# Side-chain swaps in a nanobody against ThiS

The target was the sulfur carrier protein ThiS from Pseudomonas: MIELHINGEAHRLPQPCTLGELLQRLDLQQRRVAAELNGWVIPRSQHGACVLADGDRLELVHAIGGG

The starting nanobody, numbered sequentially along the chain: QVQLVESGGGLVQAGGSLRLSCAVSGRISSRLLVGWFRQAPGKEREFVAGILLRYGVTYVADSAKGRFTISRDNAKNSVYLQMDSLKPEDTALYYCAADDRGSLNDDLREENFDYWGQGTQVTVSS

Co-folded model of the target and the binder:
Amino acid sequence: MIELHINGEAHRLPQPCTLGELLQRLDLQQRRVAAELNGWVIPRSQHGACVLADGDRLELVHAIGGG
Amino acid sequence: QVQLVESGGGLVQAGGSLRLSCAVSGRISSRLLVGWFRQAPGKEREFVAGILLRYGVTYVADSAKGRFTISRDNAKNSVYLQMDSLKPEDTALYYCAADDRGSLNDDLREENFDYWGQGTQVTVSS
Repeated sequence: MIELHINGEAHRLPQPCTLGELLQRLDLQQRRVAAELNGWVIPRSQHGACVLADGDRLELVHAIGGG
Repeated sequence: QVQLVESGGGLVQAGGSLRLSCAVSGRISSRLLVGWFRQAPGKEREFVAGILLRYGVTYVADSAKGRFTISRDNAKNSVYLQMDSLKPEDTALYYCAADDRGSLNDDLREENFDYWGQGTQVTVSS
């Protein structure tokens, strides 16, 4: 069981997952999304290897205009 | 605080390989980025590559992409820079540096890093 804060809202998961798996769970994997984990922007190519931990804070932002 | 100790520098022929190590000790936060800067004679320090120690997420400068690989060993609290296909232009003093403030990874400039090692010399002969 881990708890994440995503855009300021608490989310509980039964087990750790990667950022890529989280985005798939949120139906965002096909979108241009910028992810900031604990203050660091995580490159999209590395979302699948980035394992989230209890207490992590994510800011997810949709890219507009192809940027 | 965070202490950083570099090792692994030396003399190598062009086209060769070298592995730099940075031992990290002290207070290691979940936000800590550990990376490498280099400074050639008469030039400013430039970012080479960095890694988020907790997550393994990497950031690599364009000049290093495809040739240099950054990695970590959290059991030893160490960060490594594997340098392949070395060129004379890679000759520099290489510094391990750390930053735990976050948020602006495209702002990986030396003034944003609070912790520095002593430097290890890499010399690439032609």

All structures and binding effects described here were computed, not observed in experiments.

## Tyr55Leu/Thr58Asp/Tyr59Ser

This variant was predicted to bind far worse than the starting design, which remained the reference. In the binder's CDR2, Tyr55 had lain against target Leu37, Cys50 and Asp56 and hydrogen-bonded to Asn38 and Asp56. Binder Thr58 had bonded to target Gln46, and binder Tyr59 to the backbone of target Val41. Leucine cannot make side-chain hydrogen bonds and serine lacks tyrosine's reach, but without a reliable modelled complex these were only possible causes.

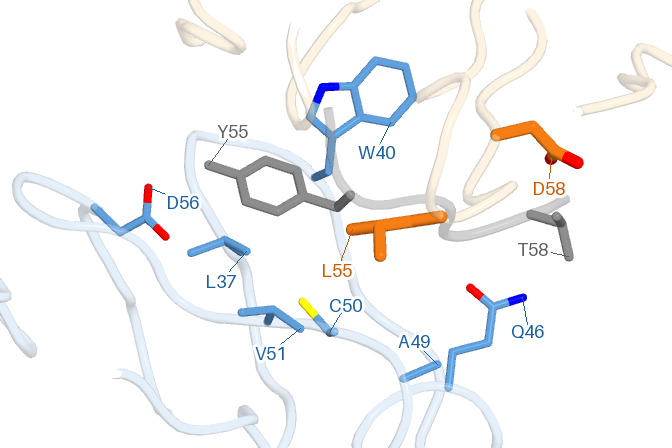
Tyr55Leu and Thr58Asp, with old side chains gray, new ones orange, and target residues including Leu37, Gln46 and Asp56 blue. These views use one predicted model apiece and draw its polar contacts as dashes; the description keeps to bonds found in a majority of the models.

## Leu33Tyr/Tyr55Leu/Thr58Ser

Predicted affinity was far lower here, and the binder could not be placed reliably. Its CDR1 Leu33 had rested on Trp40, in a target loop. Serine preserved a hydroxyl at binder position 58, but Leu55 again lacked the polar group that had reached target Asn38 and Asp56.

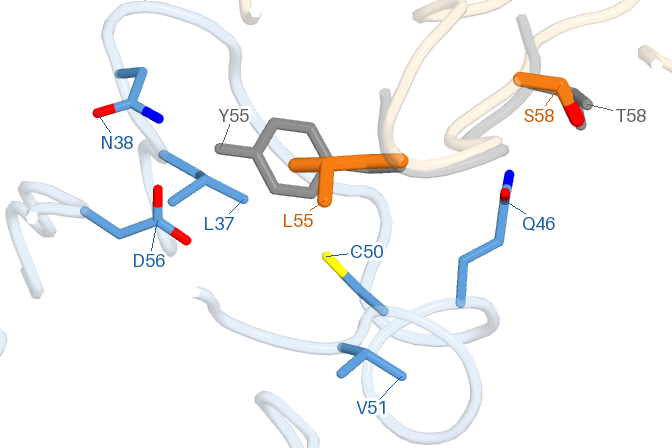
Tyr55Leu and Thr58Ser overlaid on the reference pose, near target Leu37, Gln46 and Asp56.

## Tyr55Trp/Val57Tyr/Tyr59Lys/Leu108Val

By the model, this variant was much less likely to bind. Binder Val57 had sat against target Ile42 and Cys50, and CDR3 Leu108 against target Trp40. Enlarging positions 55 and 57 together may have crowded CDR2, though no dependable complex emerged to show it.

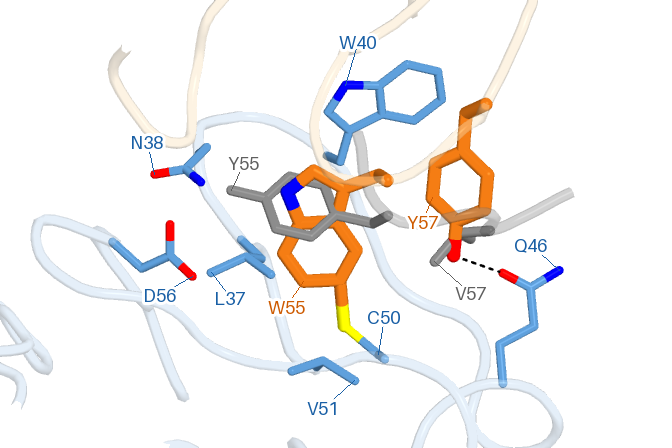
Tyr55Trp and Val57Tyr with target Leu37, Cys50 and Asp56.

## Arg31Gln/Val57Ser/Gly102Met

These swaps were predicted to weaken binding greatly. Binder Arg31 had leaned on target Asn38 and bonded to its backbone, while binder Gly102 had only grazed the target. Glutamine is shorter than arginine, and serine offers little nonpolar surface for target Ile42 and Cys50. The variant's own contacts were unresolved.

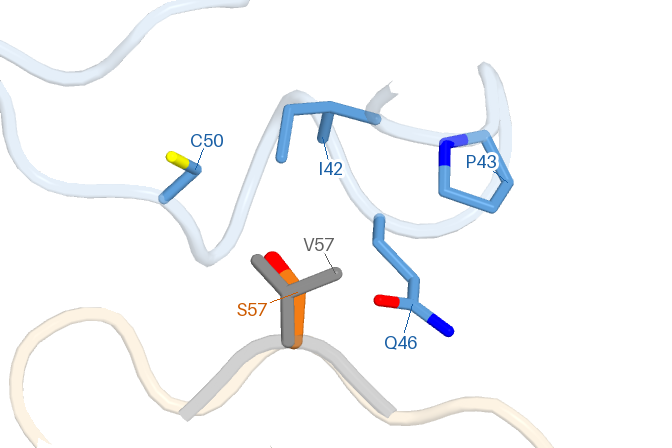
Val57Ser beside target Ile42 and Cys50.

## Arg31Tyr/Val57Trp/Thr58Gln

The model again gave far lower affinity, with no settled binding geometry. Tryptophan may have been too large for the binder valine's place beside target Ile42 and Cys50. The accompanying swaps also altered the partners of target Asn38 and Gln46, so the cause stayed open.

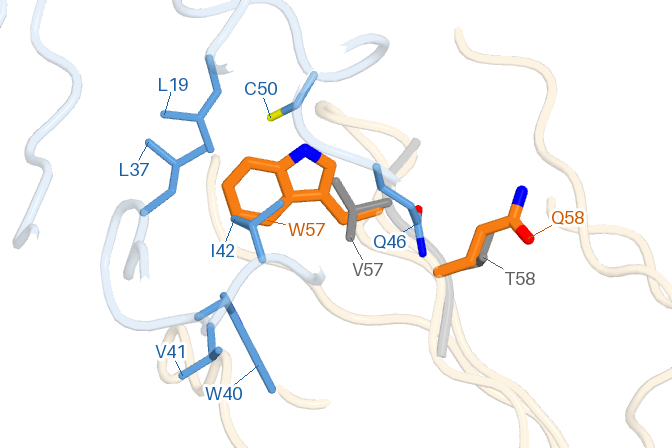
Val57Trp and Thr58Gln superimposed on the reference pose, with target Ile42, Gln46 and Cys50.

## Tyr55Pro/Val57Tyr/Leu104Asn

This combination was predicted to bind much worse and gave no trustworthy complex. Proline removed the binder's aromatic contact with target Leu37, Cys50 and Asp56, and its constrained backbone might have reshaped CDR2. Binder Leu104, in CDR3, had merely brushed target Gly39.

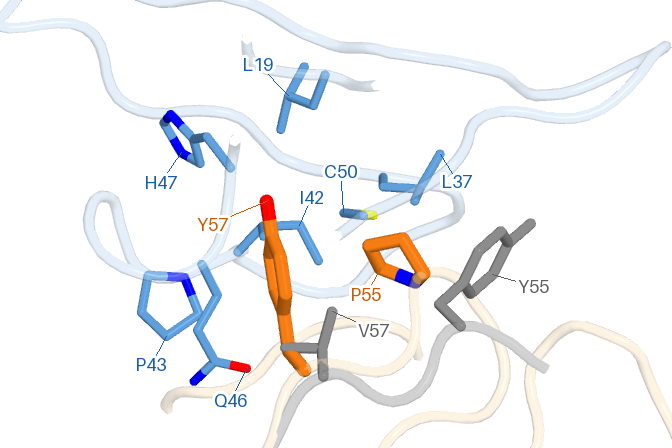
Tyr55Pro and Val57Tyr placed on the reference pose, near target Leu37, Ile42 and Cys50.

## Leu52Ile/Tyr55Arg/Gly56Arg

Binding was far less likely for this variant, by the model. Binder Leu52 had pressed on target Trp40, and binder Gly56 had scarcely reached target Gln46. Arginine at position 55 could in principle pair with target Asp56, but no convincing arrangement appeared. Adjacent bulky, positive side chains may have suited this loop poorly.

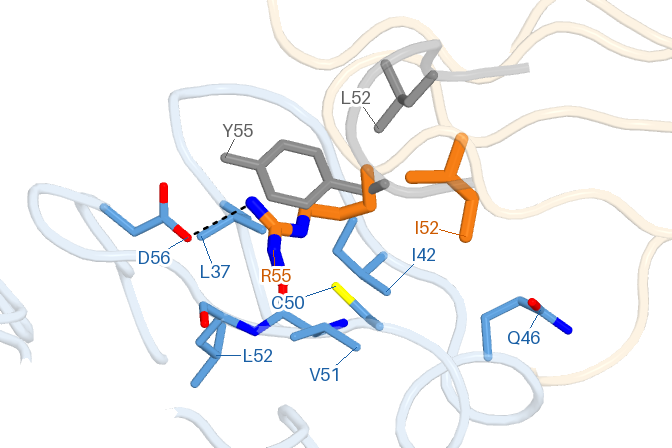
Tyr55Arg and Leu52Ile with target Leu37, Ile42 and Asp56.

## Tyr55Asp/Tyr59Phe/Asp99Gly/Asn105Ser

Predicted affinity fell sharply, and the binder's position was uncertain. Aspartate at 55 would put negative charge near target Asp56, and phenylalanine at 59 cannot bond to the backbone of target Val41. The CDR3 swaps also trimmed side chains that had bordered target Trp40.

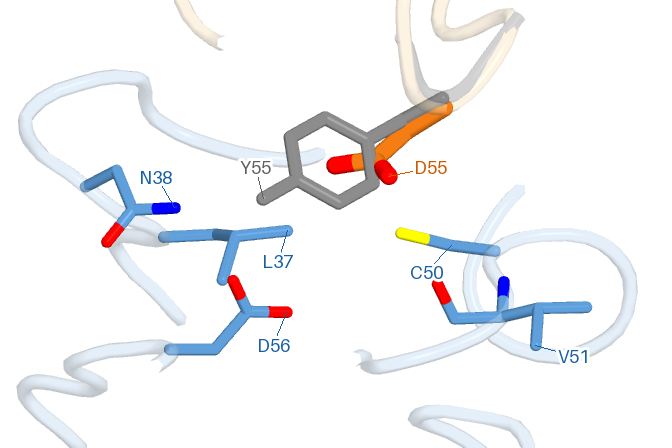
Tyr55Asp overlaid on the reference pose, with target Leu37, Asn38 and Asp56.

## Leu52Gly/Gly102Glu/Leu104Asn

This variant too was predicted to bind far worse. Binder positions 102 and 104 had been peripheral, whereas Leu52 had lain directly against target Trp40. Removing that side chain plausibly uncovered part of the indole ring, although no reliable structure supported the inference.

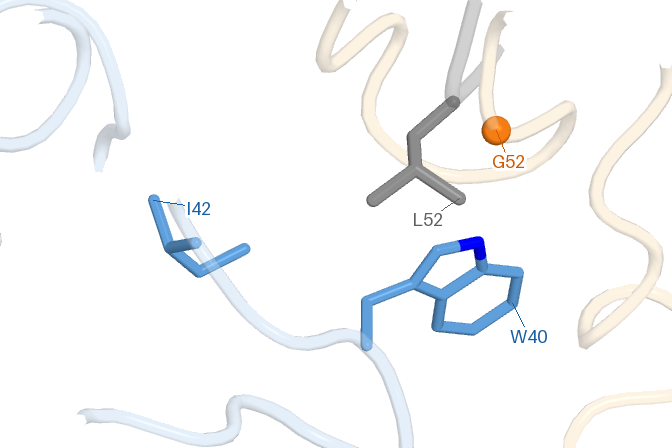
Leu52Gly next to target Trp40 and Ile42.

## Leu33Thr/Tyr55Leu/Thr58Ala

The model made this variant much less likely to bind and could not seat it with confidence. Threonine offered target Trp40 less nonpolar surface, and the CDR2 swaps removed the hydroxyls available to target Asn38, Asp56 and Gln46. Every Tyr55Leu variant had fared badly, but always alongside other swaps.

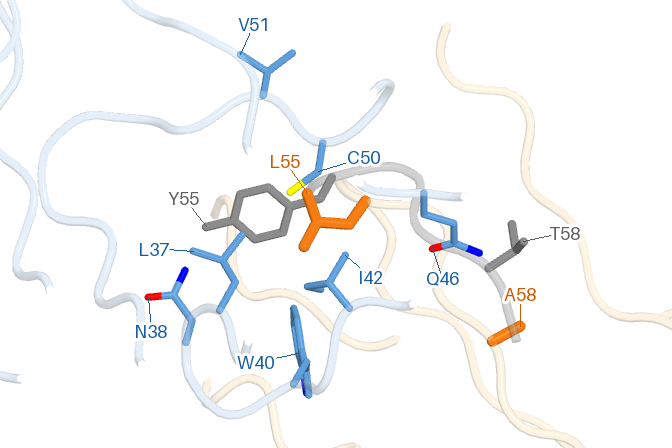
Tyr55Leu and Thr58Ala with target Leu37, Asn38 and Gln46.

## Leu33Phe/Val57Ile/Ser103Ala/Asn105Pro

A large drop in affinity was predicted, with no credible complex to explain it. The binder's swaps at 33 and 57 kept nonpolar contacts chemically possible. In CDR3, Ser103 had made a backbone hydrogen bond with target Gly39 and Asn105 had touched target Trp40, an arrangement that proline might have disturbed.

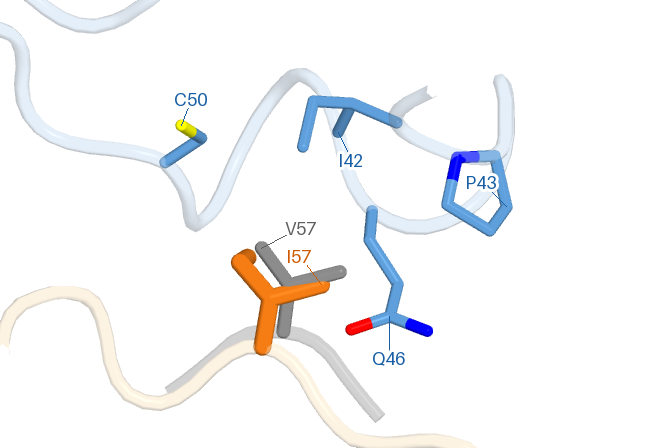
Val57Ile beside target Ile42 and Cys50.

## Arg31Gln/Gly56Thr/Tyr59Val

This variant was also predicted to bind much worse, so the starting design was still the reference. Valine could not reproduce binder Tyr59's bond to the target Val41 backbone, and had less surface for target Pro43. Binder Arg31's hold on target Asn38 was also at risk, but the new contacts could not be determined.

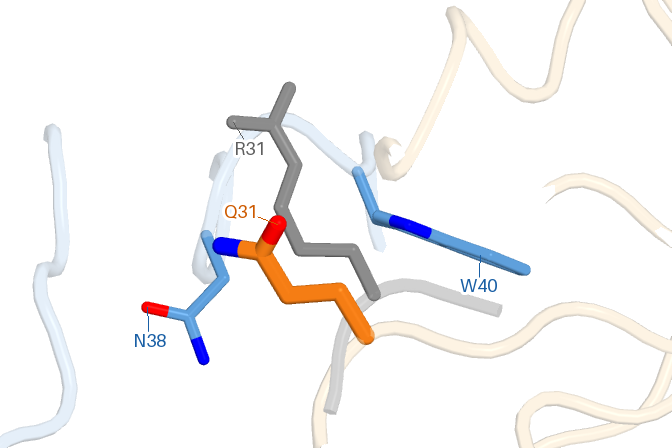
Arg31Gln with target Asn38 and Trp40.

## Leu33Phe/Tyr55His/Ser103Gly

Predicted affinity was higher, and this variant became the reference. Binder His55 kept the contact with target Leu37 and the hydrogen bond to Asp56. It gave up tyrosine's contacts with Asn38 and Cys50 but gained a backbone-to-backbone bond with target Val51. A compact polar ring may have let CDR2 settle more favorably.

Binder Phe33 lay against target Trp40 as leucine had, and Gly103 retained the backbone bond with target Gly39. Binder Tyr59 and Leu104 now reached Trp40, while Asp99 left it. Binder Arg31 lost its backbone bond to Trp40 and approached the like-charged target Arg57. No single swap could be credited, and Leu33Phe had already appeared in a much poorer variant.

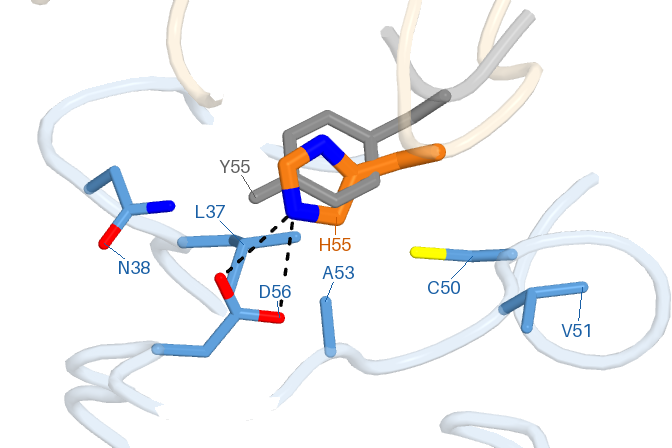
Tyr55His with target Leu37, Val51 and Asp56.

## Leu32Ile/Thr58Tyr/Gly102His/Leu104Ser

This variant was predicted to bind better than the new reference and replaced it. Binder Tyr58 kept its backbone bond to Gln46, in a target helix, and exchanged threonine's side-chain hydrogen bond for packing against that residue. The broader ring may have helped, though it was not tested alone.

Binder Ile32 and His102 made no lasting target contact, and Ser104 only skimmed target Trp40, where leucine had packed. Binder Asn105 also lost a bond to the target Gly39 backbone, so the contacts explained the gain only partly.

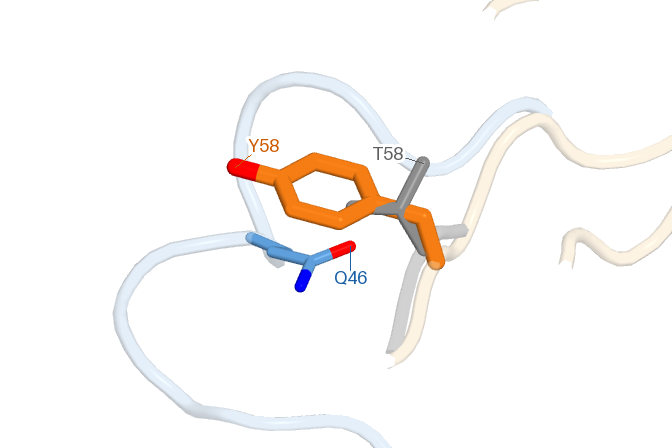
Thr58Tyr beside target Gln46.

## Leu52Val/Arg54Leu/Tyr59Phe

By the model, this variant was less likely to bind, and its swaps were dropped. Binder Val52 still met target Trp40, and Leu54 gained contact with target Ala53. Binder Phe59 stayed against target Trp40 and Pro43 but, lacking a hydroxyl, lost the bond to the Val41 backbone.

Binder His55 also lost its backbone bond with target Val51. Binder Arg31 stopped packing on target Asn38, instead forming a salt bridge with Asp56 and a bond to the Asp54 backbone. These gains apparently did not offset the losses.

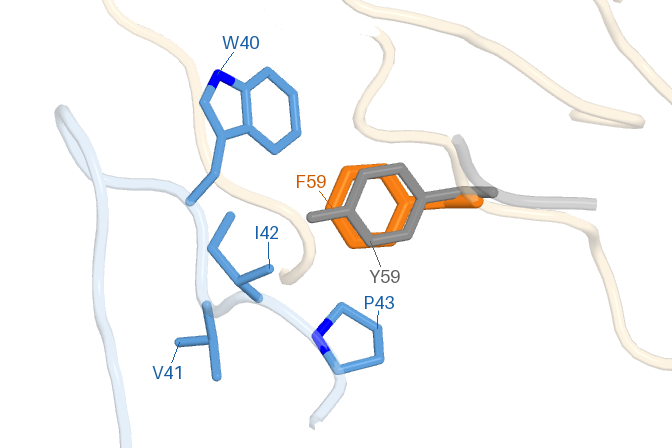
Tyr59Phe with target Trp40, Val41 and Pro43.

## Arg31Tyr/Gly103Asn/Ser104Asn/Leu108Ile

Predicted affinity was lower, leaving the reference unchanged. Binder Tyr31 hardly reached target Asn38, where arginine had packed. Binder Ile108 likewise only grazed target Trp40, perhaps because isoleucine branches closer to the backbone than leucine does. The new asparagines stayed marginal to the interface, so the lost packing was the likelier explanation.

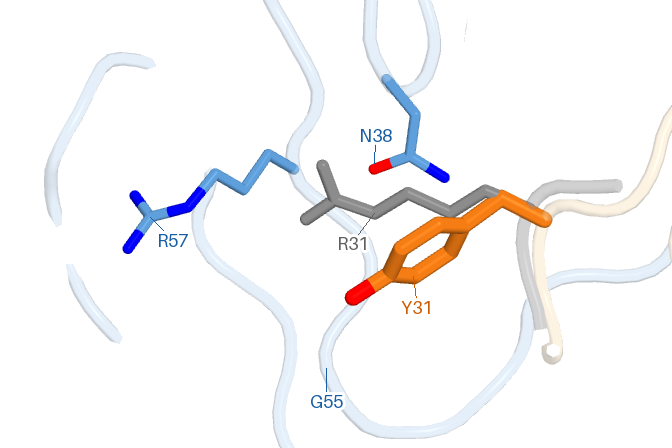
Arg31Tyr near target Asn38, Gly55 and Arg57.

## Leu52Glu/Val57Ile/Asn105Arg

This variant was predicted to bind far worse and was not kept. Binder Glu52 still touched target Trp40, but put a carboxylate against a largely nonpolar ring. Binder Arg105 made no lasting contact, whereas asparagine had packed on Trp40 and bonded to the target Val41 backbone.

Binder Ile57 kept target Ile42 and traded Cys50 for Leu37. Binder His55 picked up Cys50 but lost its backbone bond with target Val51. Both the misplaced charge and the lost bonds could have contributed.

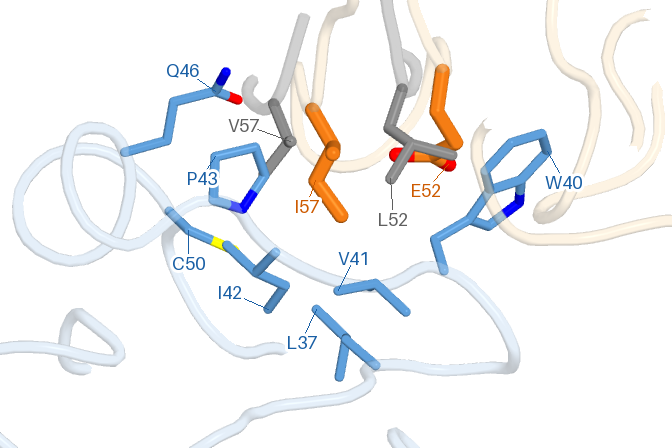
Val57Ile and Leu52Glu with target Leu37, Trp40 and Ile42.

## The resulting design and what ThiS favored

The best design carried Leu32Ile/Leu33Phe/Tyr55His/Thr58Tyr/Gly102His/Ser103Gly/Leu104Ser: QVQLVESGGGLVQAGGSLRLSCAVSGRISSRIFVGWFRQAPGKEREFVAGILLRHGVYYVADSAKGRFTISRDNAKNSVYLQMDSLKPEDTALYYCAADDRHGSNDDLREENFDYWGQGTQVTVSS

It was predicted to bind far better than the starting nanobody, with moderate confidence in the modelled interface.

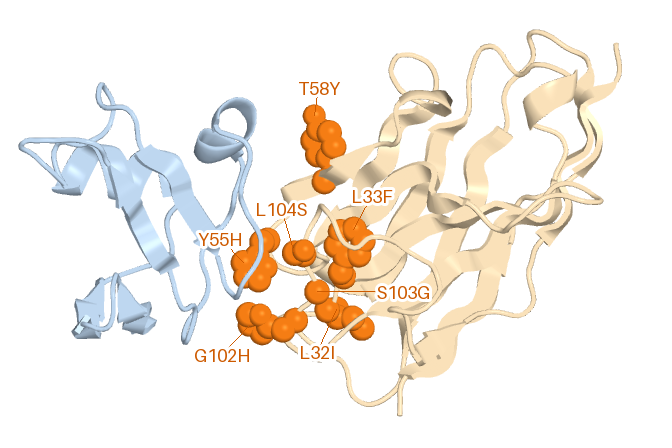
The final complex, with ThiS pale blue, the nanobody pale orange and the changed side chains as orange spheres.

The predictions favored surrounding target Trp40 with aromatic and aliphatic side chains, here binder Phe33, Leu52, Tyr59 and Leu108. They also favored polar groups able to reach the target Val41 backbone, as binder Tyr59 and Asn105 did.

In CDR2, the favored pattern was a compact polar ring at 55 for target Leu37 and Asp56, with its backbone bonded to target Val51. Valine at 57 fitted against target Ile42 and Cys50, and tyrosine at 58 against Gln46. In CDR1, the long arginine at 31 supplied packing on target Asn38.

Because swaps always came in groups, the cautions are inferences. The predictions argued against removing or charging the side chain at binder position 52, placing aliphatic or strongly charged residues at 55, enlarging 57 or making it polar, and giving up Arg31, Asn105 or the hydroxyl of Tyr59.